# A nanobody against a Peptostreptococcus DUF1858 protein

The binder covers a mostly helical face of a DUF1858 domain-containing protein from Peptostreptococcus, along with adjoining loops and a stretch near the target's N-terminus. This surface mixes hydrophobic side chains with polar and acidic ones. The binder is a 123-residue nanobody that meets it with both framework residues and its three CDR loops.

Target sequence: MSNLKSEEVFLESRSGIRLDTPVRELFEKFSYLKEYLVMVNPKFNQLKSMASIGGLDKMTVSDLADLGNMPAESIIYMMESRISED

Starting binder sequence: QLQLQESGPGLVKPSETLSLTCTVSGGSVSEGNNFWGWIRQPPGKGLEWIGDIDSDGETFYNPSLENRVTISVDTSKNQFSLKLSSVTAADTAVYYCARYSDDSSPGRGRHVRGQGTLVTVSS

Predicted starting complex, target first:
Amino acid sequence: MSNLKSEEVFLESRSGIRLDTPVRELFEKFSYLKEYLVMVNPKFNQLKSMASIGGLDKMTVSDLADLGNMPAESIIYMMESRISED
Amino acid sequence: QLQLQESGPGLVKPSETLSLTCTVSGGSVSEGNNFWGWIRQPPGKGLEWIGDIDSDGETFYNPSLENRVTISVDTSKNQFSLKLSSVTAADTAVYYCARYSDDSSPGRGRHVRGQGTLVTVSS
């Protein structure tokens, strides 16, 4: 009969977060996200030192995926999940 | 084509462990460049990220779940699973398993999600 078990899903973000969203804009709008990312994955500790020397200026959400060795879609889901807790 | 199907009990008692399995077909859980994850949607709320496991077995969990989460892979059954311990009514939700591609190239990476399964936590 019908094959309704799984489907391809385009990434959807209620806060308008995209792969090319600048990280600086994101952390200014949701100031708690930097610490949240560190809590999820210690590789994100680098964001703290990078921020102190202006290293976030050209970083995007896609670059977060590379930094954390995680899928960008998961990073967007985890950030949306945290945002919705407010 | 890749398909994901959640299975497990629809009713779980408070304080017990919620256990779900995702069966993968049309692909392999052991194939590289993939992350296998769990997300959920509580009634009337948005999607909540639970955690992921990569092809090397490294796990990443939502800190809001207070270390109650375990995600694991069973390659012999081509499955991955979720265990959530010490459940309460707040854990009532539709649970989805998902596959994320590690490939960032346009048109190569795919986000595939199962149909979802309702788990109710109730005495």

All structures and outcomes here are computed rather than measured, so real binding may differ. Each variant is built on and compared with the baseline, the best design so far. Mutations are always in the binder, and numbering runs sequentially along each chain instead of following an antibody scheme.

## CDR3 and the surface beneath it

Q: Binder Ser101 has no lasting contact with the target. Should I expect S101R to leave binding intact, or change it?

A: Change it, much for the better, in the prediction. Arg101 only grazes target Pro71, so direct contacts do not explain the gain. A positive charge may suit this acidic neighbourhood, or the loop may settle differently. S101R joins the baseline.

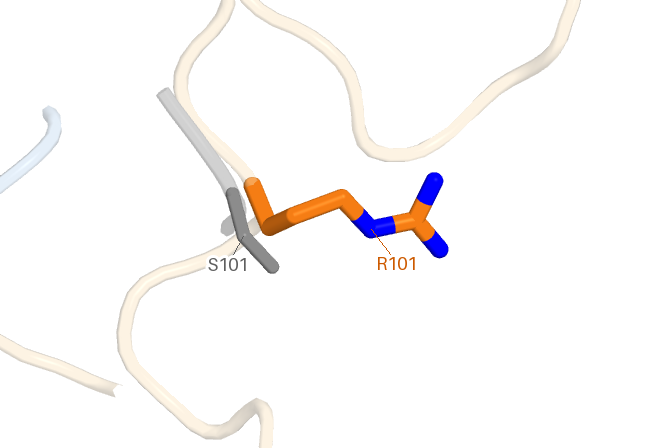
S101R, with the old side chain gray and the new one orange; target residues, blue in other close-ups, are too distant to be drawn. Throughout, dashed lines are the polar contacts of just the one model drawn; the text counts only contacts that most of the models share.

Q: Binder Arg110 lies against target Glu8, Val9 and Phe10, and its backbone hydrogen-bonds to Glu73. Binder His111 touches target Val9 and Tyr77, pairing backbones with the first and hydrogen-bonding to the second. Should I prioritize R110S+H111L?

A: No, predicted binding falls, and the baseline stays. Ser110 hydrogen-bonds to target Glu73 but lacks the arginine's packing. Leu111 still touches target Val9 and Tyr77, without either hydrogen bond. This variant alone cannot separate the two effects.

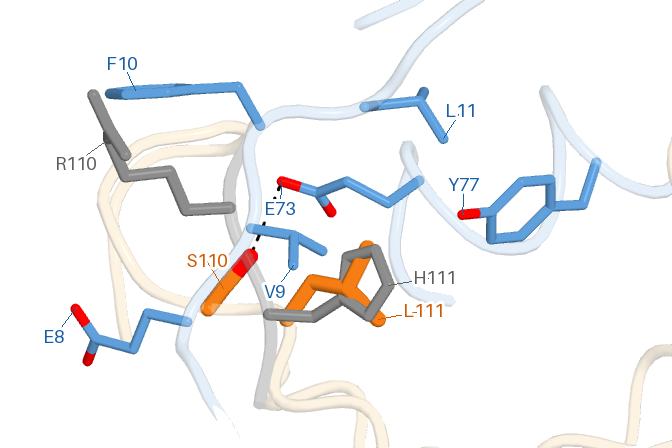
R110S+H111L beside target Glu8, Val9, Phe10, Glu73 and Tyr77.

Q: Binder Asp103 makes no consistent target contact. Does D103N help or harm binding?

A: It helps, as modelled. Asn103 hydrogen-bonds to the backbone of target Met70 and Ala72. Unlike a carboxylate, its amide can donate hydrogen bonds, and losing a negative charge probably eases the approach to target Asp66 and Glu73. The baseline becomes S101R+D103N.

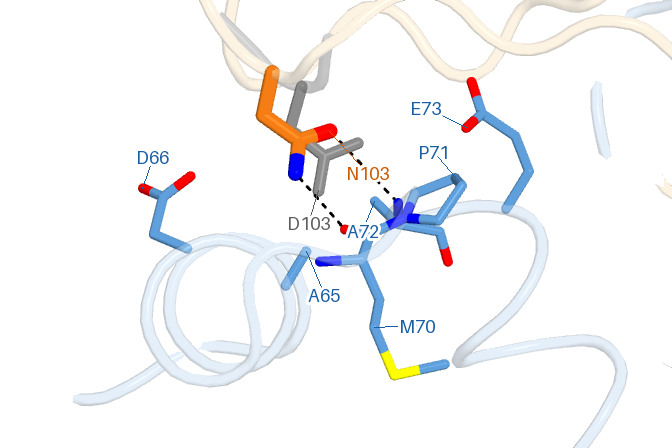
D103N with target Asp66, Met70, Ala72 and Glu73.

Q: Binder Tyr100 rests on target Pro71, Glu73 and Tyr77. Should I expect binding to stay intact with Y100H?

A: No, expect a large change for the worse. His100 keeps target Pro71 and Tyr77 but loses Glu73, and hydrogen bonds elsewhere to target Ser6 and Leu11 disappear. The smaller, more polar ring probably covers this patch less well. Tyr100 stays.

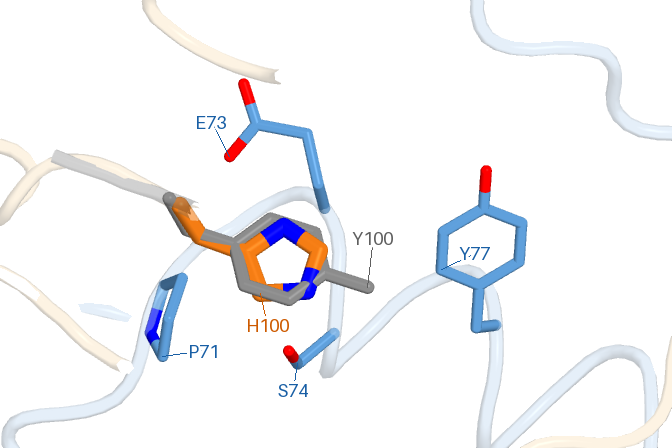
Y100H with target Pro71, Glu73, Ser74 and Tyr77.

Q: Binder His111 packs against and hydrogen-bonds to both target Val9 and Tyr77. Should I prioritize H111L on its own?

A: There is no particular reason to, since predicted binding is about the same, and the baseline keeps histidine. Leu111 retains the packing and the backbone pairing with target Val9, so the hydrogen bond to Tyr77 seems dispensable. The earlier loss with R110S+H111L therefore probably comes from R110S or from the combination.

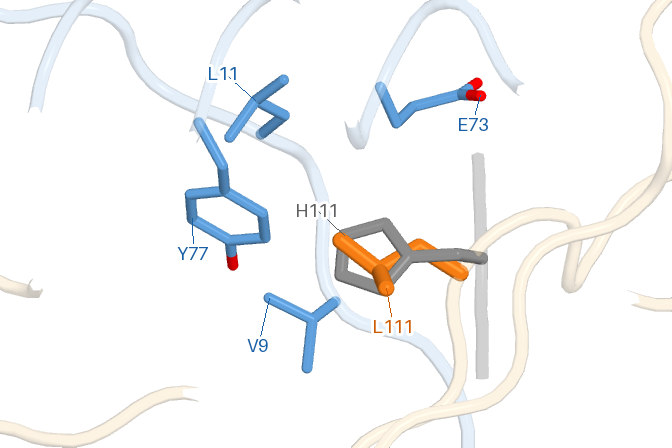
H111L with target Val9, Leu11, Glu73 and Tyr77.

## CDR2 and CDR3 across the helical face

Q: Binder Phe60, in CDR2, sits against target Asn41 and Met70. Plainly, does F60M help or harm?

A: It harms predicted binding and is set aside. Met60 reaches the same partners, but binder Phe35 loses target Met70. New bonds from binder Arg108 to target Ser62 and Asp66 do not make up the difference. A rigid ring may organize this patch better than a flexible chain.

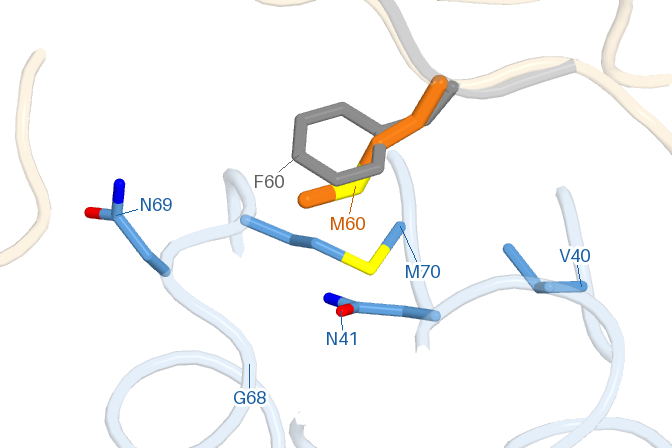
F60M with target Val40, Asn41 and Met70.

Q: Binder His111 bridges target Val9 and Tyr77. Should I expect H111T to leave binding intact, or change it?

A: Change it, for the worse, by the prediction. Thr111 only brushes target Val9 and Glu73, and the backbone pairing is gone. Since leucine is tolerated, threonine may be too short or awkwardly branched to fill the space. The baseline stands.

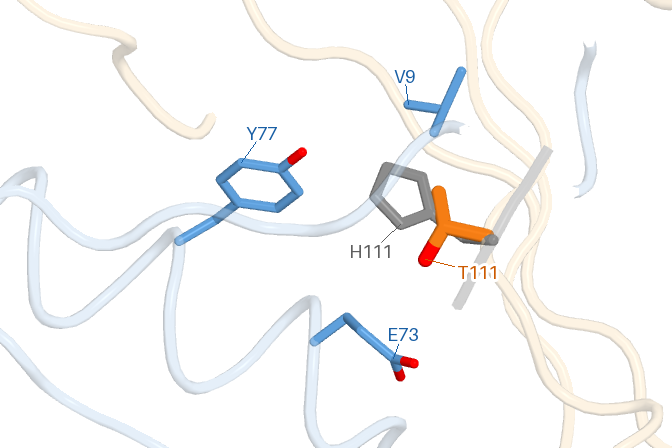
H111T with target Val9, Glu73 and Tyr77.

Q: Binder Asp52, in CDR2, hydrogen-bonds to target Ser74, while binder Asn103 bonds to the backbone of target Met70 and Ala72. Is D52H+N103M worth prioritizing?

A: No, computed binding falls sharply, and neither mutation is kept. His52 still bonds to target Ser74, while Met103 trades the backbone bonds for packing against target Ala65 and Pro71. The lost polar contacts, a poorly fitting histidine, or both could be responsible.

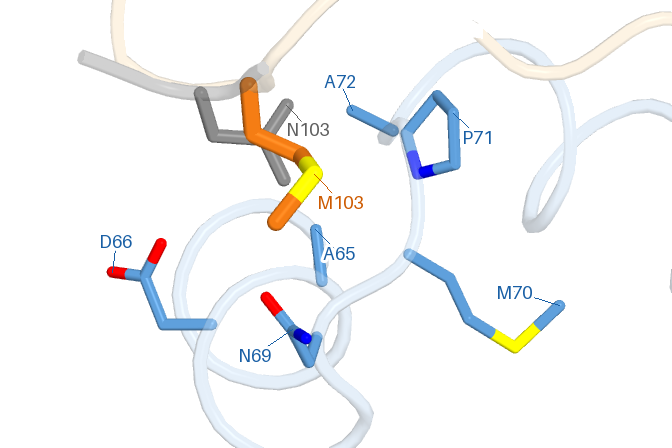
N103M with target Ala65, Met70, Pro71 and Ala72.

Q: Binder Tyr100 covers target Pro71, Glu73 and Tyr77, while binder Val112, also in CDR3, skims target Ser6, Glu7 and Glu8. Does Y100I+V112N help or harm?

A: It greatly harms modelled binding and is dropped. Ile100 no longer reaches target Tyr77, whereas Asn112 skims the same residues as valine. Losing the aromatic ring is the likelier cause, although the pair does not isolate it.

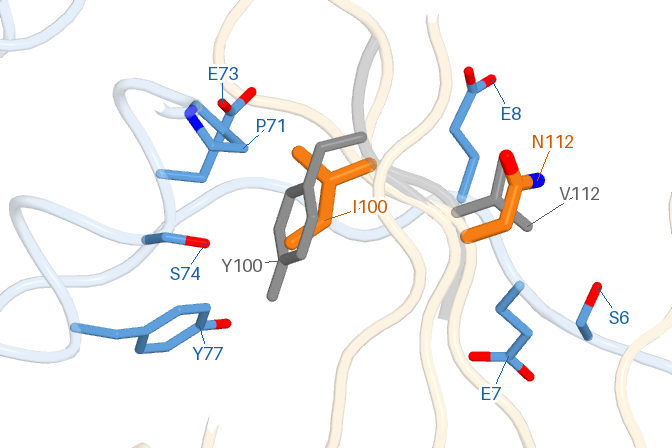
Y100I+V112N with target Ser6, Glu7, Glu8, Pro71, Glu73 and Tyr77.

Q: Binder Phe60 touches target Asn41 and Met70, and binder Tyr100 touches target Pro71, Glu73 and Tyr77. Should I expect F60Y+Y100H to change binding?

A: Yes, it is predicted to become far worse, so the baseline holds. Tyr60 keeps the same partners, while His100 again loses target Glu73. Y100H is very costly alone and could account for the result, leaving the effect of F60Y unknown.

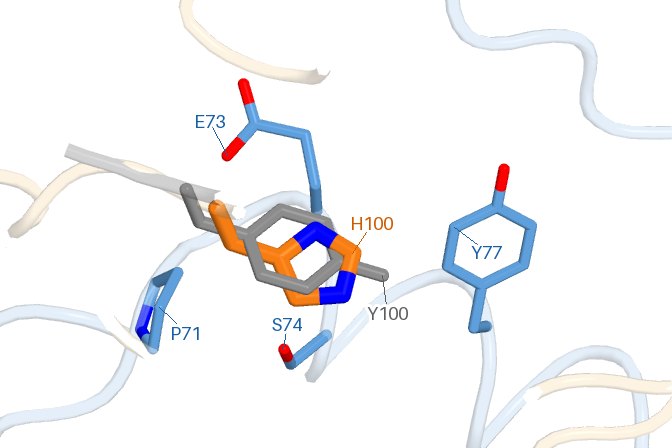
The Y100H mutation of this pair, with target Pro71, Glu73, Ser74 and Tyr77.

Q: Binder Asp102 and Ser104, in CDR3, have no stable target contacts. Should I prioritize D102R+S104K?

A: Yes, predicted binding rises. Arg102 hydrogen-bonds to target Asn69, and Lys104 packs against target Asp66 and forms a salt bridge with it. Binder Asn103 shifts from target Met70 and Ala72 toward Ser62 and Ala65. A more positive loop plausibly complements this acidic edge, though neither mutation can take the credit alone. Both join S101R and D103N in the baseline.

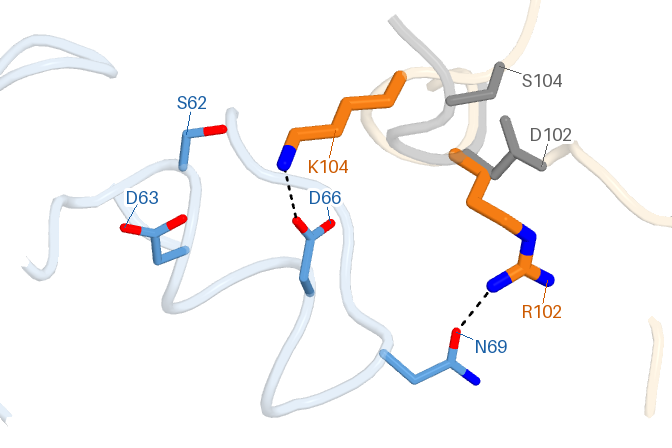
D102R+S104K with target Ser62, Asp63, Asp66 and Asn69.

Q: The ring of binder Phe60 meets target Asn41 and Met70, and that of binder Tyr100 meets target Pro71, Glu73 and Tyr77. Does F60A+Y100R help or harm?

A: It harms severely in the prediction and is not kept. The binder shifts on the target, and Ala60 retains only target Met70. Arg100 gains a salt bridge to target Glu73 and a hydrogen bond to Ser74, but loses Tyr77. These polar bonds apparently cannot make up for removing both rings.

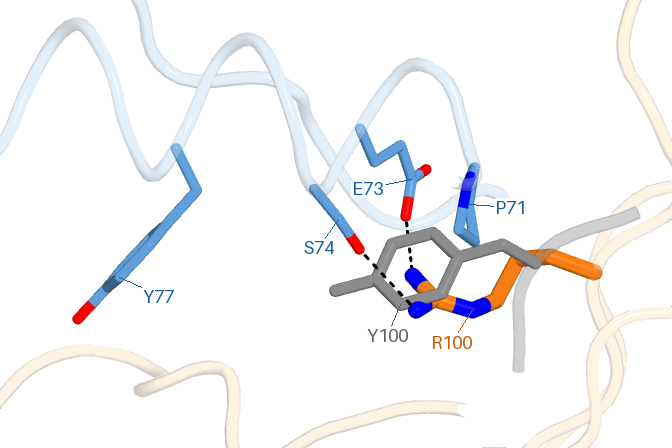
Y100R with target Pro71, Glu73, Ser74 and Tyr77.

Q: Binder Asp52 bonds to target Ser74, and binder Phe60 leans on target Asn41 and Met70. Should I expect D52K+F60E to leave binding intact?

A: No, expect it to be much worse, and the baseline stays. The prediction cannot place this variant reliably, so its contacts are unknown. Reversing one charge and putting another beside a methionine could each disrupt the fit.

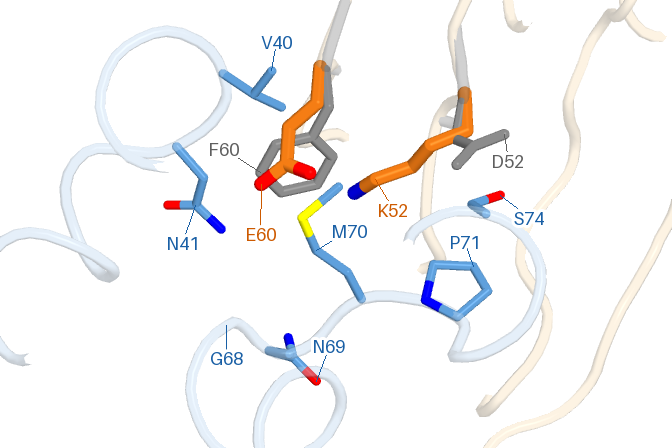
D52K+F60E laid onto the baseline's pose, with target Asn41, Met70 and Ser74.

## The target's N-terminal stretch and the neighbouring helix

Q: Binder Val112 makes only glancing contact with target Ser6 through Val9. Should I prioritize V112Y?

A: There is no particular reason to, as computed binding is about unchanged. Tyr112 lies against target Glu7 and Glu8, and other contacts form, but binder Asn103 loses target Ser62 and Ala65. The gains and losses may cancel. Val112 stays in the baseline.

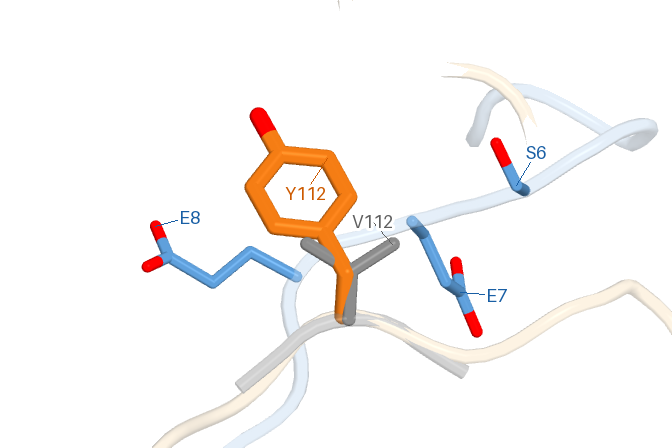
V112Y with target Ser6, Glu7 and Glu8.

Q: Binder Asp54, in CDR2, just reaches target Asn69. Binder His111 now touches target Glu73 as well as Val9 and Tyr77. Does D54N+H111F help or harm?

A: It harms predicted binding and is set aside. Asn54 remains peripheral, and Phe111 keeps the packing and backbone pairing but loses the hydrogen bond to target Tyr77. Leucine gives up that bond without penalty, so the contacts do not explain this decline.

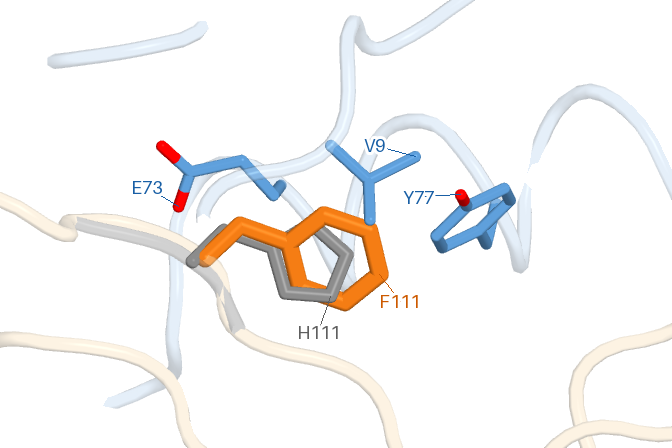
H111F with target Val9, Glu73 and Tyr77.

Q: Binder Asn103 hydrogen-bonds to target Ser62 and Asp66 and touches Ala65, while binder His111 sits among target Val9, Glu73 and Tyr77. Should I expect N103F+H111G to change binding?

A: Yes, for the worse, as modelled, and neither is kept. Phe103 finds no lasting partner, and binder Lys104 loses its salt bridge to target Asp66. Gly111 makes backbone hydrogen bonds to target Val9 and Glu73 but has no side chain to pack. Either mutation could contribute.

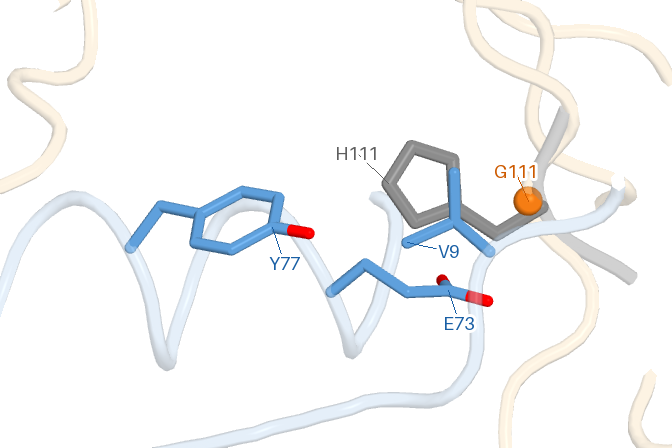
H111G with target Val9, Glu73 and Tyr77.

Q: Binder Asp52 meets the target through a hydrogen bond to Ser74. Should I prioritize D52G?

A: No, predicted binding falls steeply, and Asp52 stays. Gly52 makes no steady contact, and binder Phe35 loses target Asn69. The aspartate probably serves as a well-placed polar anchor. Its size or charge may matter too, since both paired variants that replace it fare far worse, including one that keeps the hydrogen bond.

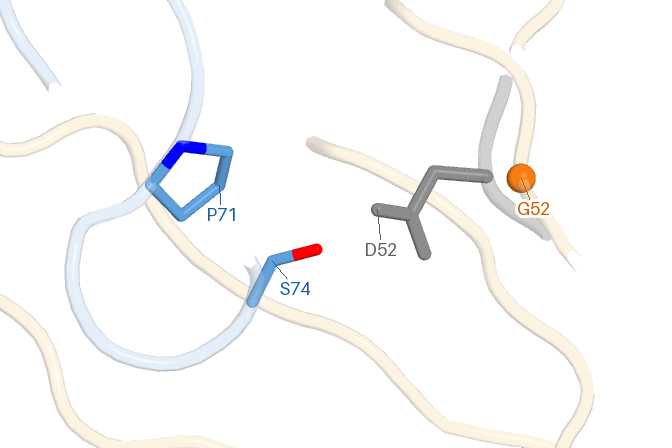
D52G with target Pro71 and Ser74.

## The whole interface

The best design is S101R+D102R+D103N+S104K. It is predicted to bind far better than the start, and its interface is modelled with confidence.

Final binder sequence: QLQLQESGPGLVKPSETLSLTCTVSGGSVSEGNNFWGWIRQPPGKGLEWIGDIDSDGETFYNPSLENRVTISVDTSKNQFSLKLSSVTAADTAVYYCARYRRNKSPGRGRHVRGQGTLVTVSS

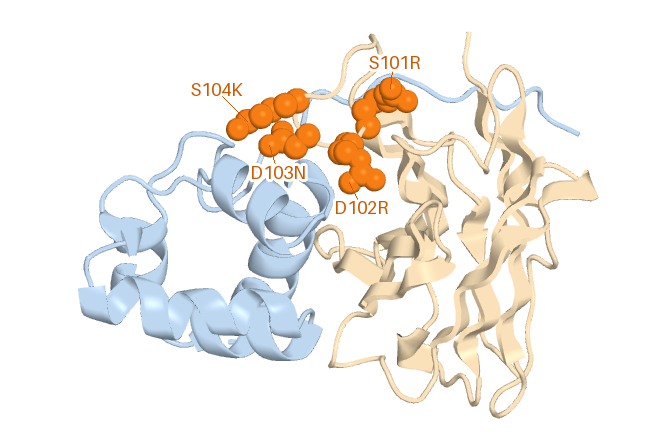
The final complex, with the target pale blue, the binder pale orange and the side chains that differ from the start as orange spheres.

On the helical face, the predictions favor aromatic packing with a short polar anchor: binder Tyr100 over target Pro71, Glu73 and Tyr77, binder Phe60 against target Asn41 and Met70, and binder Asp52 bonded to target Ser74. Binder Phe35, Ile39, Trp49 and Pro63 add hydrophobic contact, although no variant tests them.

Along the target's N-terminal stretch, they favor backbone pairing from binder His111 and Arg113. Binder position 111 does best with a side chain that spans target Val9 and Tyr77, with histidine and leucine about equal. Binder Arg110 is probably worth keeping, while position 112 accepts valine or tyrosine.

At binder positions 101 to 104, near target Asp66 and Asn69, they favor positive and neutral hydrogen-bonding side chains over acidic ones. They argue against replacing binder Tyr100 or Asp52, removing the ring at position 60, or putting a small residue at position 111.